# Tuning a nanobody against a Pseudomonas DUF2004 protein

The starting design is a 124-residue nanobody whose three binding loops, the CDRs, rest against a DUF2004 domain-containing protein from Pseudomonas.

Target sequence: MNHLEEEIDEAIKTLGIDSRKLEAEELTALITALTNTFFKSESNVLDPVELNETNTEHNPNFWKEIQQRIHKKDLTLLAFDSRYSAWEVENPQNLASILGETTGYPFWVTDSNLTLLVHMDDHDCVIWA

Starting nanobody: QVQLQESGGGLVQAGGSLRLSCAASGRTFIILLMGWFRQAPGKEREFVATVNLVDGKTVYADFVKGRFTLSRDNAKNMVYLQMNSLKPEDTAVYYCGARAGFLRPTDPEYYDYWGQGTQVTVSS

The predicted pose of the binder on its target:
């Protein structure tokens, strides 16, 4: 049914990465917190048009640069395919590994304290909020 | 953007009880885990108890199981640590910690919001 969620789950399993997949209520709480923090209004949808303040760059290599650009102990990956799914992943290098083992797709990255939110779309546009 | 304030510490005889409180203020909607850690002089900060604020599930360190109880009041943005049957080895500064994630709930390195701490001293 949700092929992207299954693809990411399998990549995590194959790589042996220390991660935690968010339960439905936890995911809802996270999306609400993100929209309250980075967006014009609280919502259950992450629409990049609704971000408050952004800096945008074209960067096809962003997924490889995550450890260099983001200095956090863990990161949360969010992806959408008919529904949202999210994984907390220990250290940024592991997140880069997951993205390297999966097909290209739009995704969101945030940290455990909601100090940043980054979106990479289908056109290698990276939006920093 | 989140402030934590502990209270309820003090001096107590071995076998006694104390109740610690932690009040969260500021952007409290981002907090998903909240809990208690402690630090004795010359020691590293160690996990005591934590609660997932979404589902209410609690985790306790092995050394405090059965003696301490963590509870919460989400409407007031409070967590409490009821400490019973206190021992001299429980003497430490007790810190309230909070974070906006779920991974590694027992690791103090994963918590970025901290109170100033409240001293608990248990005399023999």
């Amino acid at each position: 049914m949700n092929h992207l969620e299954e693809e990411i789950d399998e990549a995590i399993k194959t790589l042996g990465i220390d991660s935690r997949k968010l339960e439905a209520e936890e995911l809802t709480a996270l999306i609400t917190a993100l929209t309250n923090t980075f967006f014009k209004s609280e919502s259950n949808v992450l629409d990049p048009v609704e971000l408050n303040e952004t800096n945008t760059e074209h960067n096809p290599n962003f997924w490889k640069e995550i450890q260099q650009r983001i200095h956090k102990k863990d990161l949360t990956l969010l992806a959408f395919d008919s529904r949202y799914s999210a994984w907390e992943v220990e250290n940024p290098q592991n997140l880069a590994s997951i993205l390297g083992e999966t097909t290209g797709y739009p995704f969101w990255v945030t940290d455990s304290n909601l100090t940043l939110l980054v979106h990479m779309d289908d056109h290698d546009c990276v939006i920093w909020a | 953007q989140v402030q934590l304030q502990e209270s309820g510490g003090g001096l107590v005889q071995a076998g006694g009880s104390l109740r610690l409180s932690c009040a969260a203020s500021g952007r409290t909607f981002i907090i998903l885990l909240m809990g208690w850690f402690r630090q004795a002089p010359g020691k590293e900060r160690e996990f005591v108890a934590t609660v997932n604020l979404v589902d209410g599930k609690t985790v306790y360190a092995d050394f405090v199981k059965g003696r301490f109880t963590l509870s919460r009041d989400n409407a007031k943005n409070m967590v409490y640590l009821q400490m019973n049957s206190l021992k001299p080895e429980d003497t430490a500064v007790y810190y309230c910690g909070a974070r906006a994630g779920f991974l590694r709930p027992t690791d103090p390195e994963y918590y970025d919001y901290w109170g100033q701490g409240t001293q608990v001293t248990v005399s023999s």

All structures and binding effects here, however plausible, are predictions rather than measurements. Residues are numbered sequentially along each chain, without an antibody numbering scheme.

In CDR1, R27 and F29 meet a target helix at A33, N36 and T37, while I30 touches target L114. CDR2 faces the target's acidic E25 and E26. CDR3 follows the target loop at S112 and N113, then crosses strands bearing R20, D74, E88 and E90. Each mutant is made from, and compared with, the best design so far, called the working design.

## 1. F29→S

F29→S is likely to be severely detrimental to binding, relative to the starting design. In CDR1, F29 lies against target A33 and N36; with serine, the nanobody cannot be placed reliably. A small polar side chain probably cannot cover this helical surface as the ring does. F29 stays.

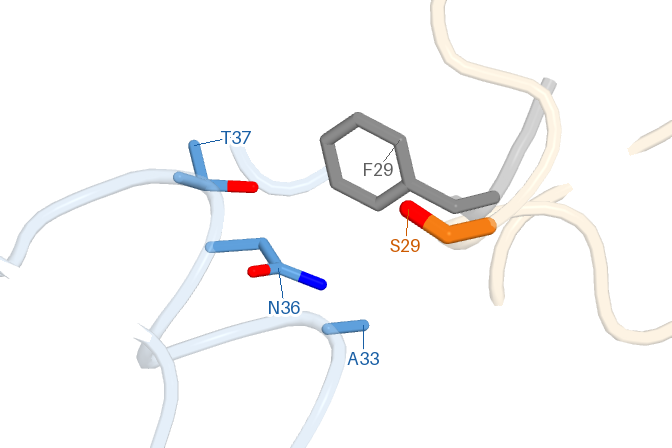
F29→S beside target A33, N36 and T37, with the old side chain in gray, the new one in orange and target residues in blue. Dashes in these pictures mark polar contacts in a single prediction; the text counts only contacts that most of the models share.

## 2. V54→T

Following V54→T, the target is expected to be bound about as well as before. V54 in CDR2 touches target E25 and E26, whereas threonine keeps only E26. Elsewhere, target E88 gains a salt bridge to binder R99 and loses packing with binder F102. Threonine's valine-like shape may explain the tolerance, but the substitution is not retained.

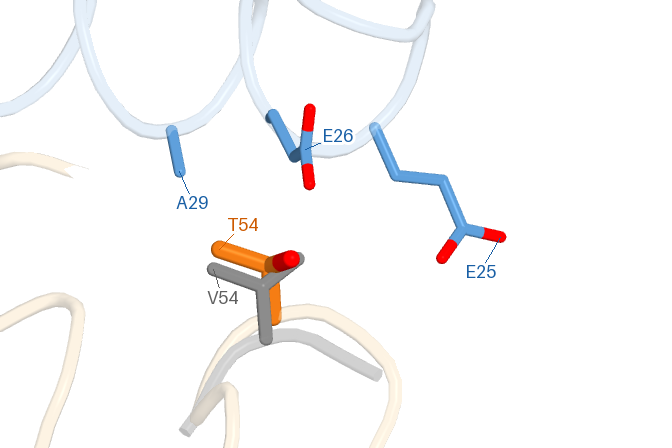
V54→T beside target E25, E26 and A29.

## 3. D112→R

On evaluation, the D112→R mutant is predicted to bind more strongly than the working design. This CDR3 position still rests on target N113 but loses its hydrogen bond there. Binder A100 gains contact with target L114, while binder R99 loses its salt bridge to target D74. These mixed changes offer no clear explanation, although a positive charge may suit this acidic target. R112 is carried forward.

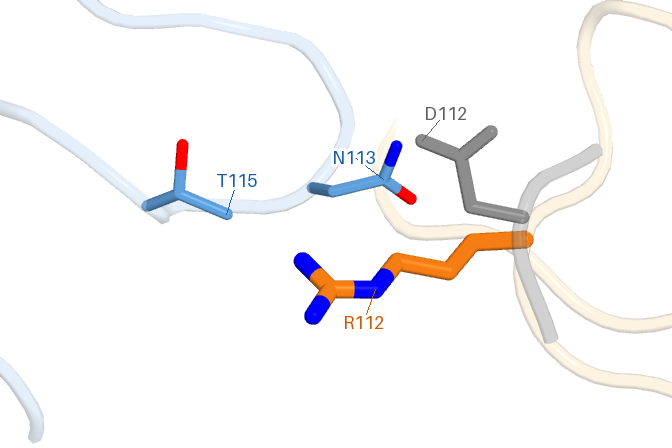
D112→R beside target N113 and T115.

## 4. I30→T

Benchmarked against the working design, the I30→T mutant ranks about equally for predicted binding. Both side chains reach from CDR1 to target L114, suggesting that the smaller one suffices. Binder R112 also gains a hydrogen bond to the backbone of target N113, without evident benefit. I30 remains.

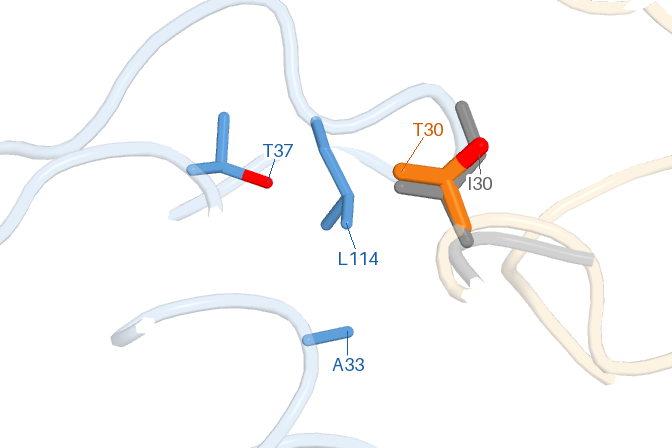
I30→T beside target A33, T37 and L114.

## 5. N52→V

According to the structural model, N52→V decreases binding. N52 in CDR2 forms a hydrogen bond with target E26, which the nonpolar valine only grazes. Binder L32 gains packing against target A29 and L30, but binder D55 now lies near the similarly charged target E25. The lost bond and added repulsion plausibly outweigh that packing, and N52 is kept.

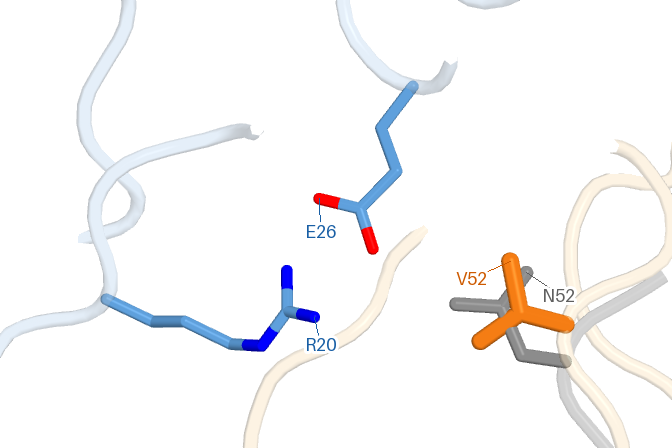
N52→V beside target R20 and E26.

## 6. Y110→R

Built from the working design, the Y110→R mutant is predicted to be the stronger binder. Y110 in CDR3 lies against target K73 and D74. Arginine preserves those contacts and adds salt bridges to target D74 and E90, while binder L103 also settles against D74. Pairing with the acids apparently outweighs the cost of approaching the positive K73. R110 joins R112 in the working design.

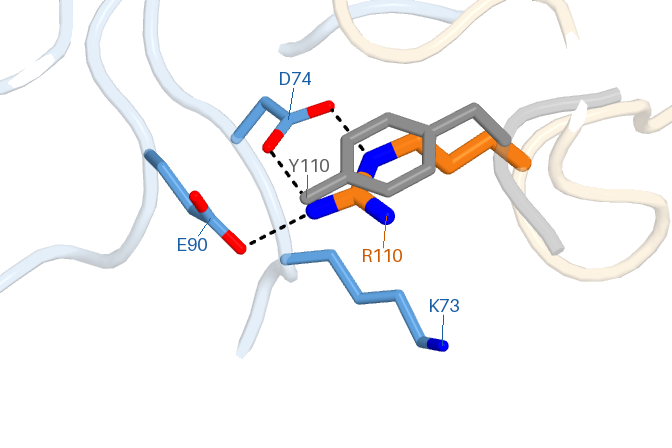
Y110→R beside target K73, D74 and E90.

## 7. R110→K

R110→K is likely to be detrimental to binding. Lysine keeps the salt bridges to target D74 and E90 but no longer rests on target K73. Binder A100 and L103 also lose their respective contacts with target L114 and D74. Charge alone therefore seems insufficient, and arginine's broad, flat end may pack better here. R110 stays.

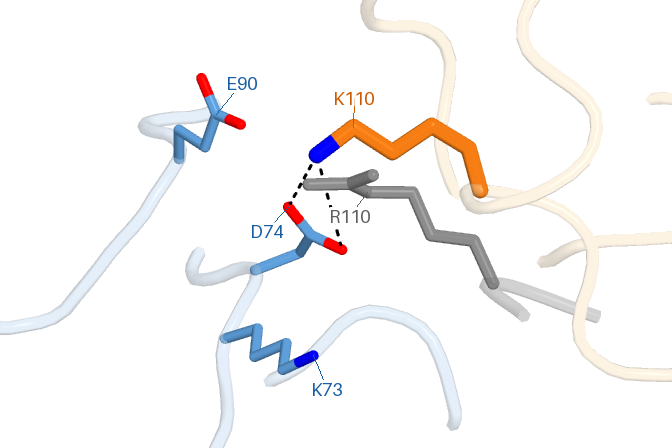
R110→K beside target K73, D74 and E90.

## 8. A98→L

Following A98→L, the target is expected to be bound far more weakly. Position 98, at the base of CDR3, makes no persistent target contact with either side chain, so the contacts do not explain the loss. A98 is retained.

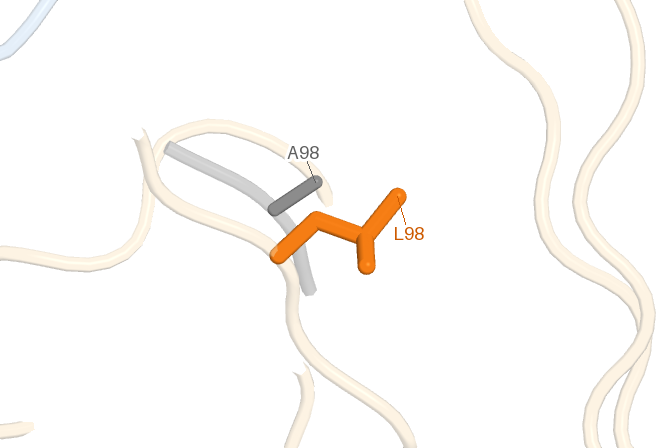
A98→L, with no target residue close enough to be drawn.

## 9. F29→Y

When evaluated, the F29→Y mutant has about the same computed binding strength as the working design. Tyrosine lies against target N36, just as phenylalanine does. Taken with the serine result, this suggests that the ring matters and an added hydroxyl makes little difference. The working design keeps F29.

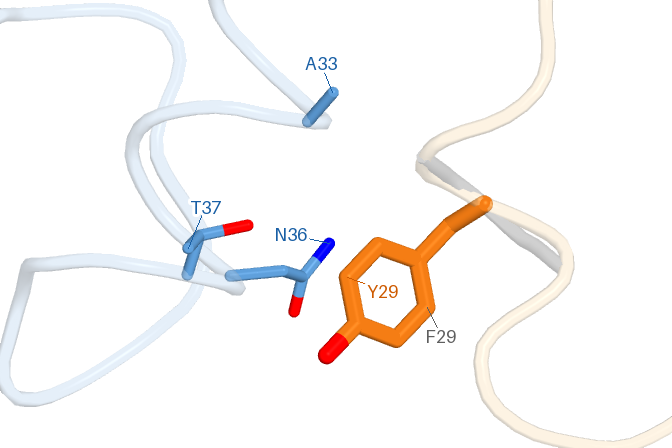
F29→Y beside target A33, N36 and T37.

## 10. A98→W

Compared with the working design, the A98→W mutant ranks about level for predicted binding. Unlike alanine, tryptophan just brushes target N113. Binder A100 loses its packing on that residue, while binder L32 gains contact with target L30. Because tryptophan is larger than leucine, bulk alone cannot explain the A98→L result. A98 stays.

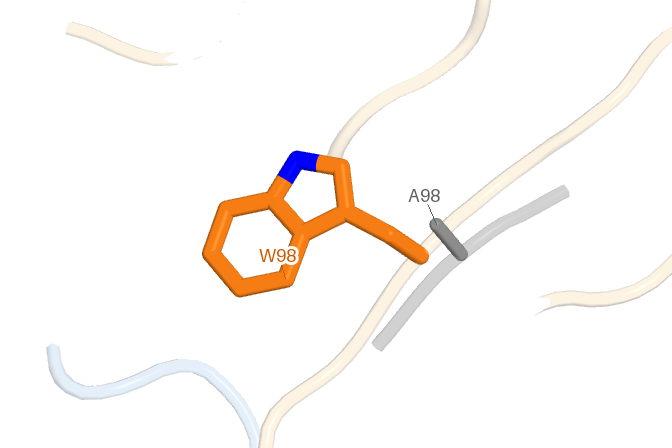
A98→W, with no target residue near enough to appear.

## 11. G101→P

In the structural model, G101→P greatly decreases binding. G101 in CDR3 forms a backbone-to-backbone hydrogen bond with target S112, whereas the mutant has no dependable placement on the target. Proline lacks an amide hydrogen and restricts backbone angles, and either property could disrupt this close pairing. G101 is kept.

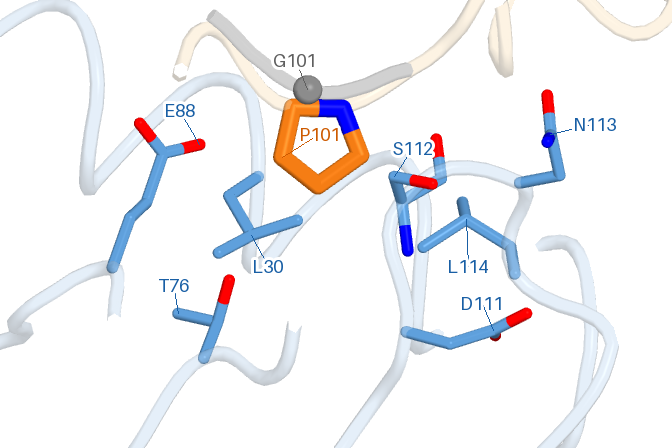
G101→P near target L30, T76, E88 and the stretch from D111 to L114.

## 12. F102→S

Derived from the working design, the F102→S mutant is predicted to be much the weaker binder. F102 in CDR3 nestles against target R20, E26 and E88. Serine keeps the backbone hydrogen bond to E88 and adds side-chain bonds to R20 and E88, but the ring's packing disappears. Even charged residues have nonpolar stems, and covering them seems worth more here than the new bonds. F102 remains.

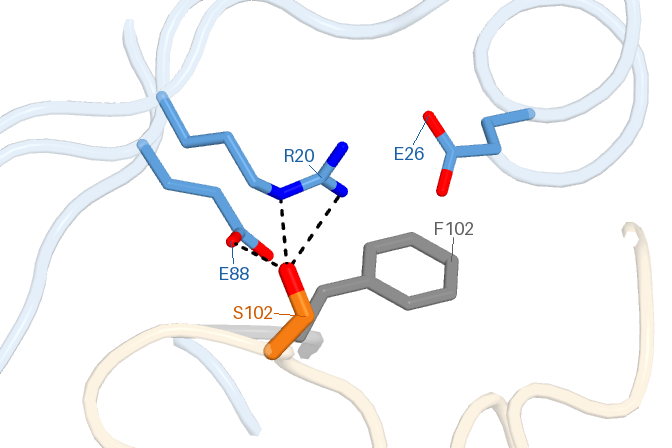
F102→S beside target R20, E26 and E88.

## 13. F102→H

Relative to the working design, F102→H is likely to impair binding. Histidine retains contact with target R20 and the backbone hydrogen bond to target E88, but loses the packing against E26 and E88. Its smaller, more polar ring appears to replace phenylalanine only in part, and it is not adopted.

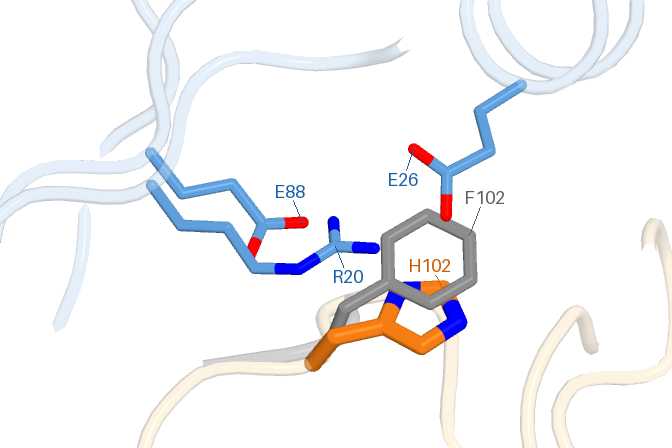
F102→H beside target R20, E26 and E88.

## 14. V54→D

After V54→D, binding is expected to be far weaker. Valine sits against target E25 and E26, but no reliable bound arrangement emerges with aspartate. Since uncharged threonine is tolerated, the probable cause is repulsion from these glutamates, compounded by the neighbouring binder D55. V54 stays.

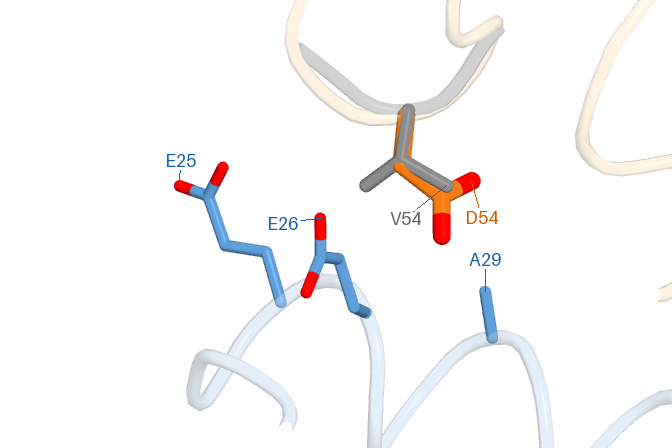
V54→D laid onto the earlier design's pose, beside target E25, E26 and A29.

## 15. L103→G

On evaluation, the L103→G mutant is predicted to bind far more weakly. L103 in CDR3 spans target D74, E88, V89 and E90, with a backbone hydrogen bond to E88. With glycine, the nanobody's position becomes uncertain. Removing the side chain probably both uncovers these strands and loosens the loop. L103 is retained.

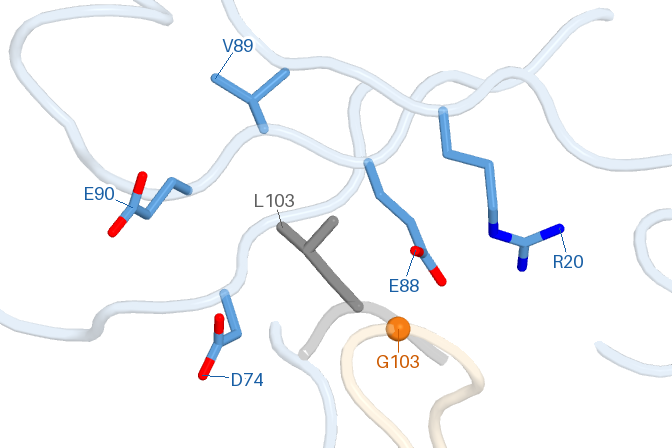
L103→G beside target R20, D74, E88, V89 and E90.

## 16. L32→V

Set against the working design, the L32→V mutant ranks about equally for modelled binding. L32 in CDR1 only skims target A29 and L30, and valine makes no lasting contact. Some CDR3 contacts also lapse, including the backbone bond from binder A100 to target S112, without evident cost. Position 32 seems peripheral, and the leucine is left in place.

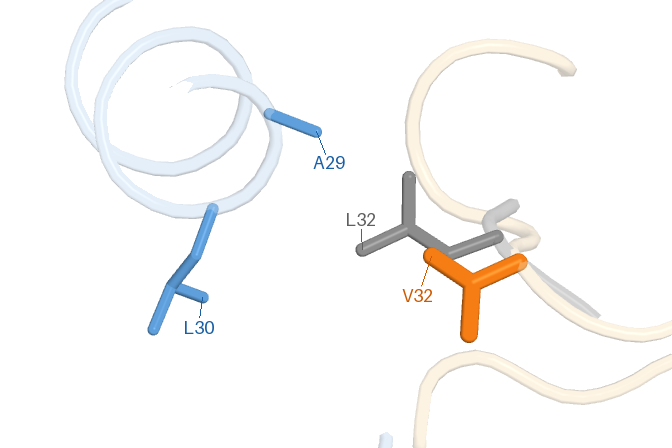
L32→V beside target A29 and L30.

## 17. R110→S

According to the structural model, R110→S reduces binding. Serine gives up arginine's salt bridges to target D74 and E90 and its packing on K73, making only glancing contact with target D74, S112 and N113. Binder R104 also trades its salt bridges with target D18 and E90 for one with D74. A short, uncharged side chain seems unable to span this acidic patch, and R110 stays.

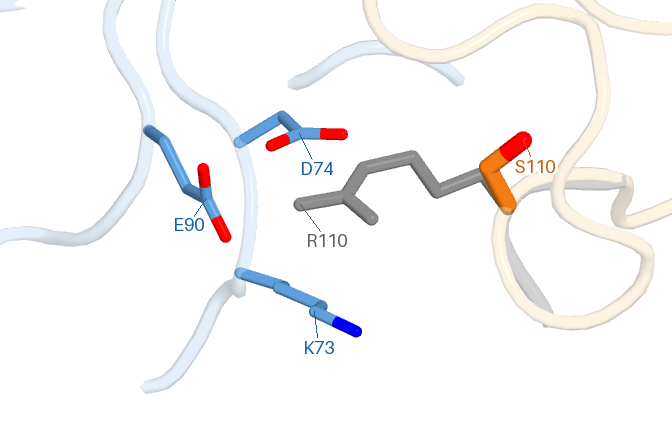
R110→S beside target K73, D74 and E90.

## The resulting design and what the target wants

The best design overall carries Y110→R/D112→R. It is predicted to bind far better than the starting nanobody, with moderate confidence in the modelled interface.

Final nanobody: QVQLQESGGGLVQAGGSLRLSCAASGRTFIILLMGWFRQAPGKEREFVATVNLVDGKTVYADFVKGRFTLSRDNAKNMVYLQMNSLKPEDTAVYYCGARAGFLRPTDPERYRYWGQGTQVTVSS

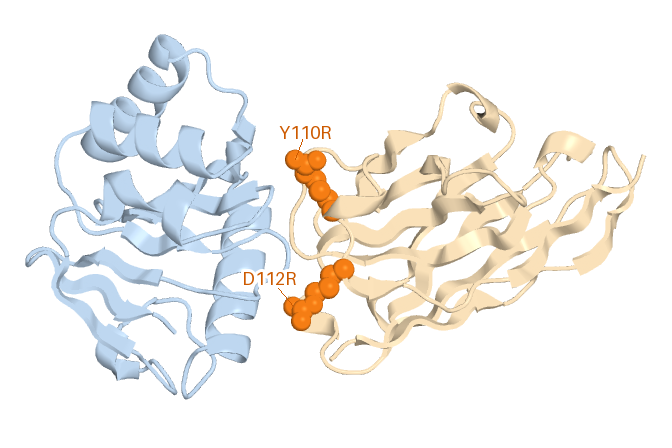
The whole final complex, with the target in pale blue, the binder in pale orange and the Y110→R/D112→R side chains as orange spheres.

The predictions favor an interface carried mainly by CDR3. It has glycine at 101 for backbone pairing with target S112, phenylalanine at 102 to cover target R20, E26 and E88, and leucine at 103 across the strands. Arginine is preferred at binder position 110, where it combines packing with salt bridges to target D74 and E90, and it outperforms aspartate at binder position 112.

In the other loops, the predictions favor an aromatic ring at 29 against the target helix, a hydrogen-bonding asparagine at 52 facing target E26, and an uncharged valine or threonine at 54. Binder positions 30 and 32 tolerate the smaller side chains tried.

They disfavor an acid at binder position 54, proline at 101, smaller replacements at 102 or 103, serine at 29, valine at 52, and lysine or serine at 110. Leucine at 98 is also costly, for reasons the contacts do not reveal. Overall, this acidic target appears to reward positive charge most when close packing is preserved alongside it.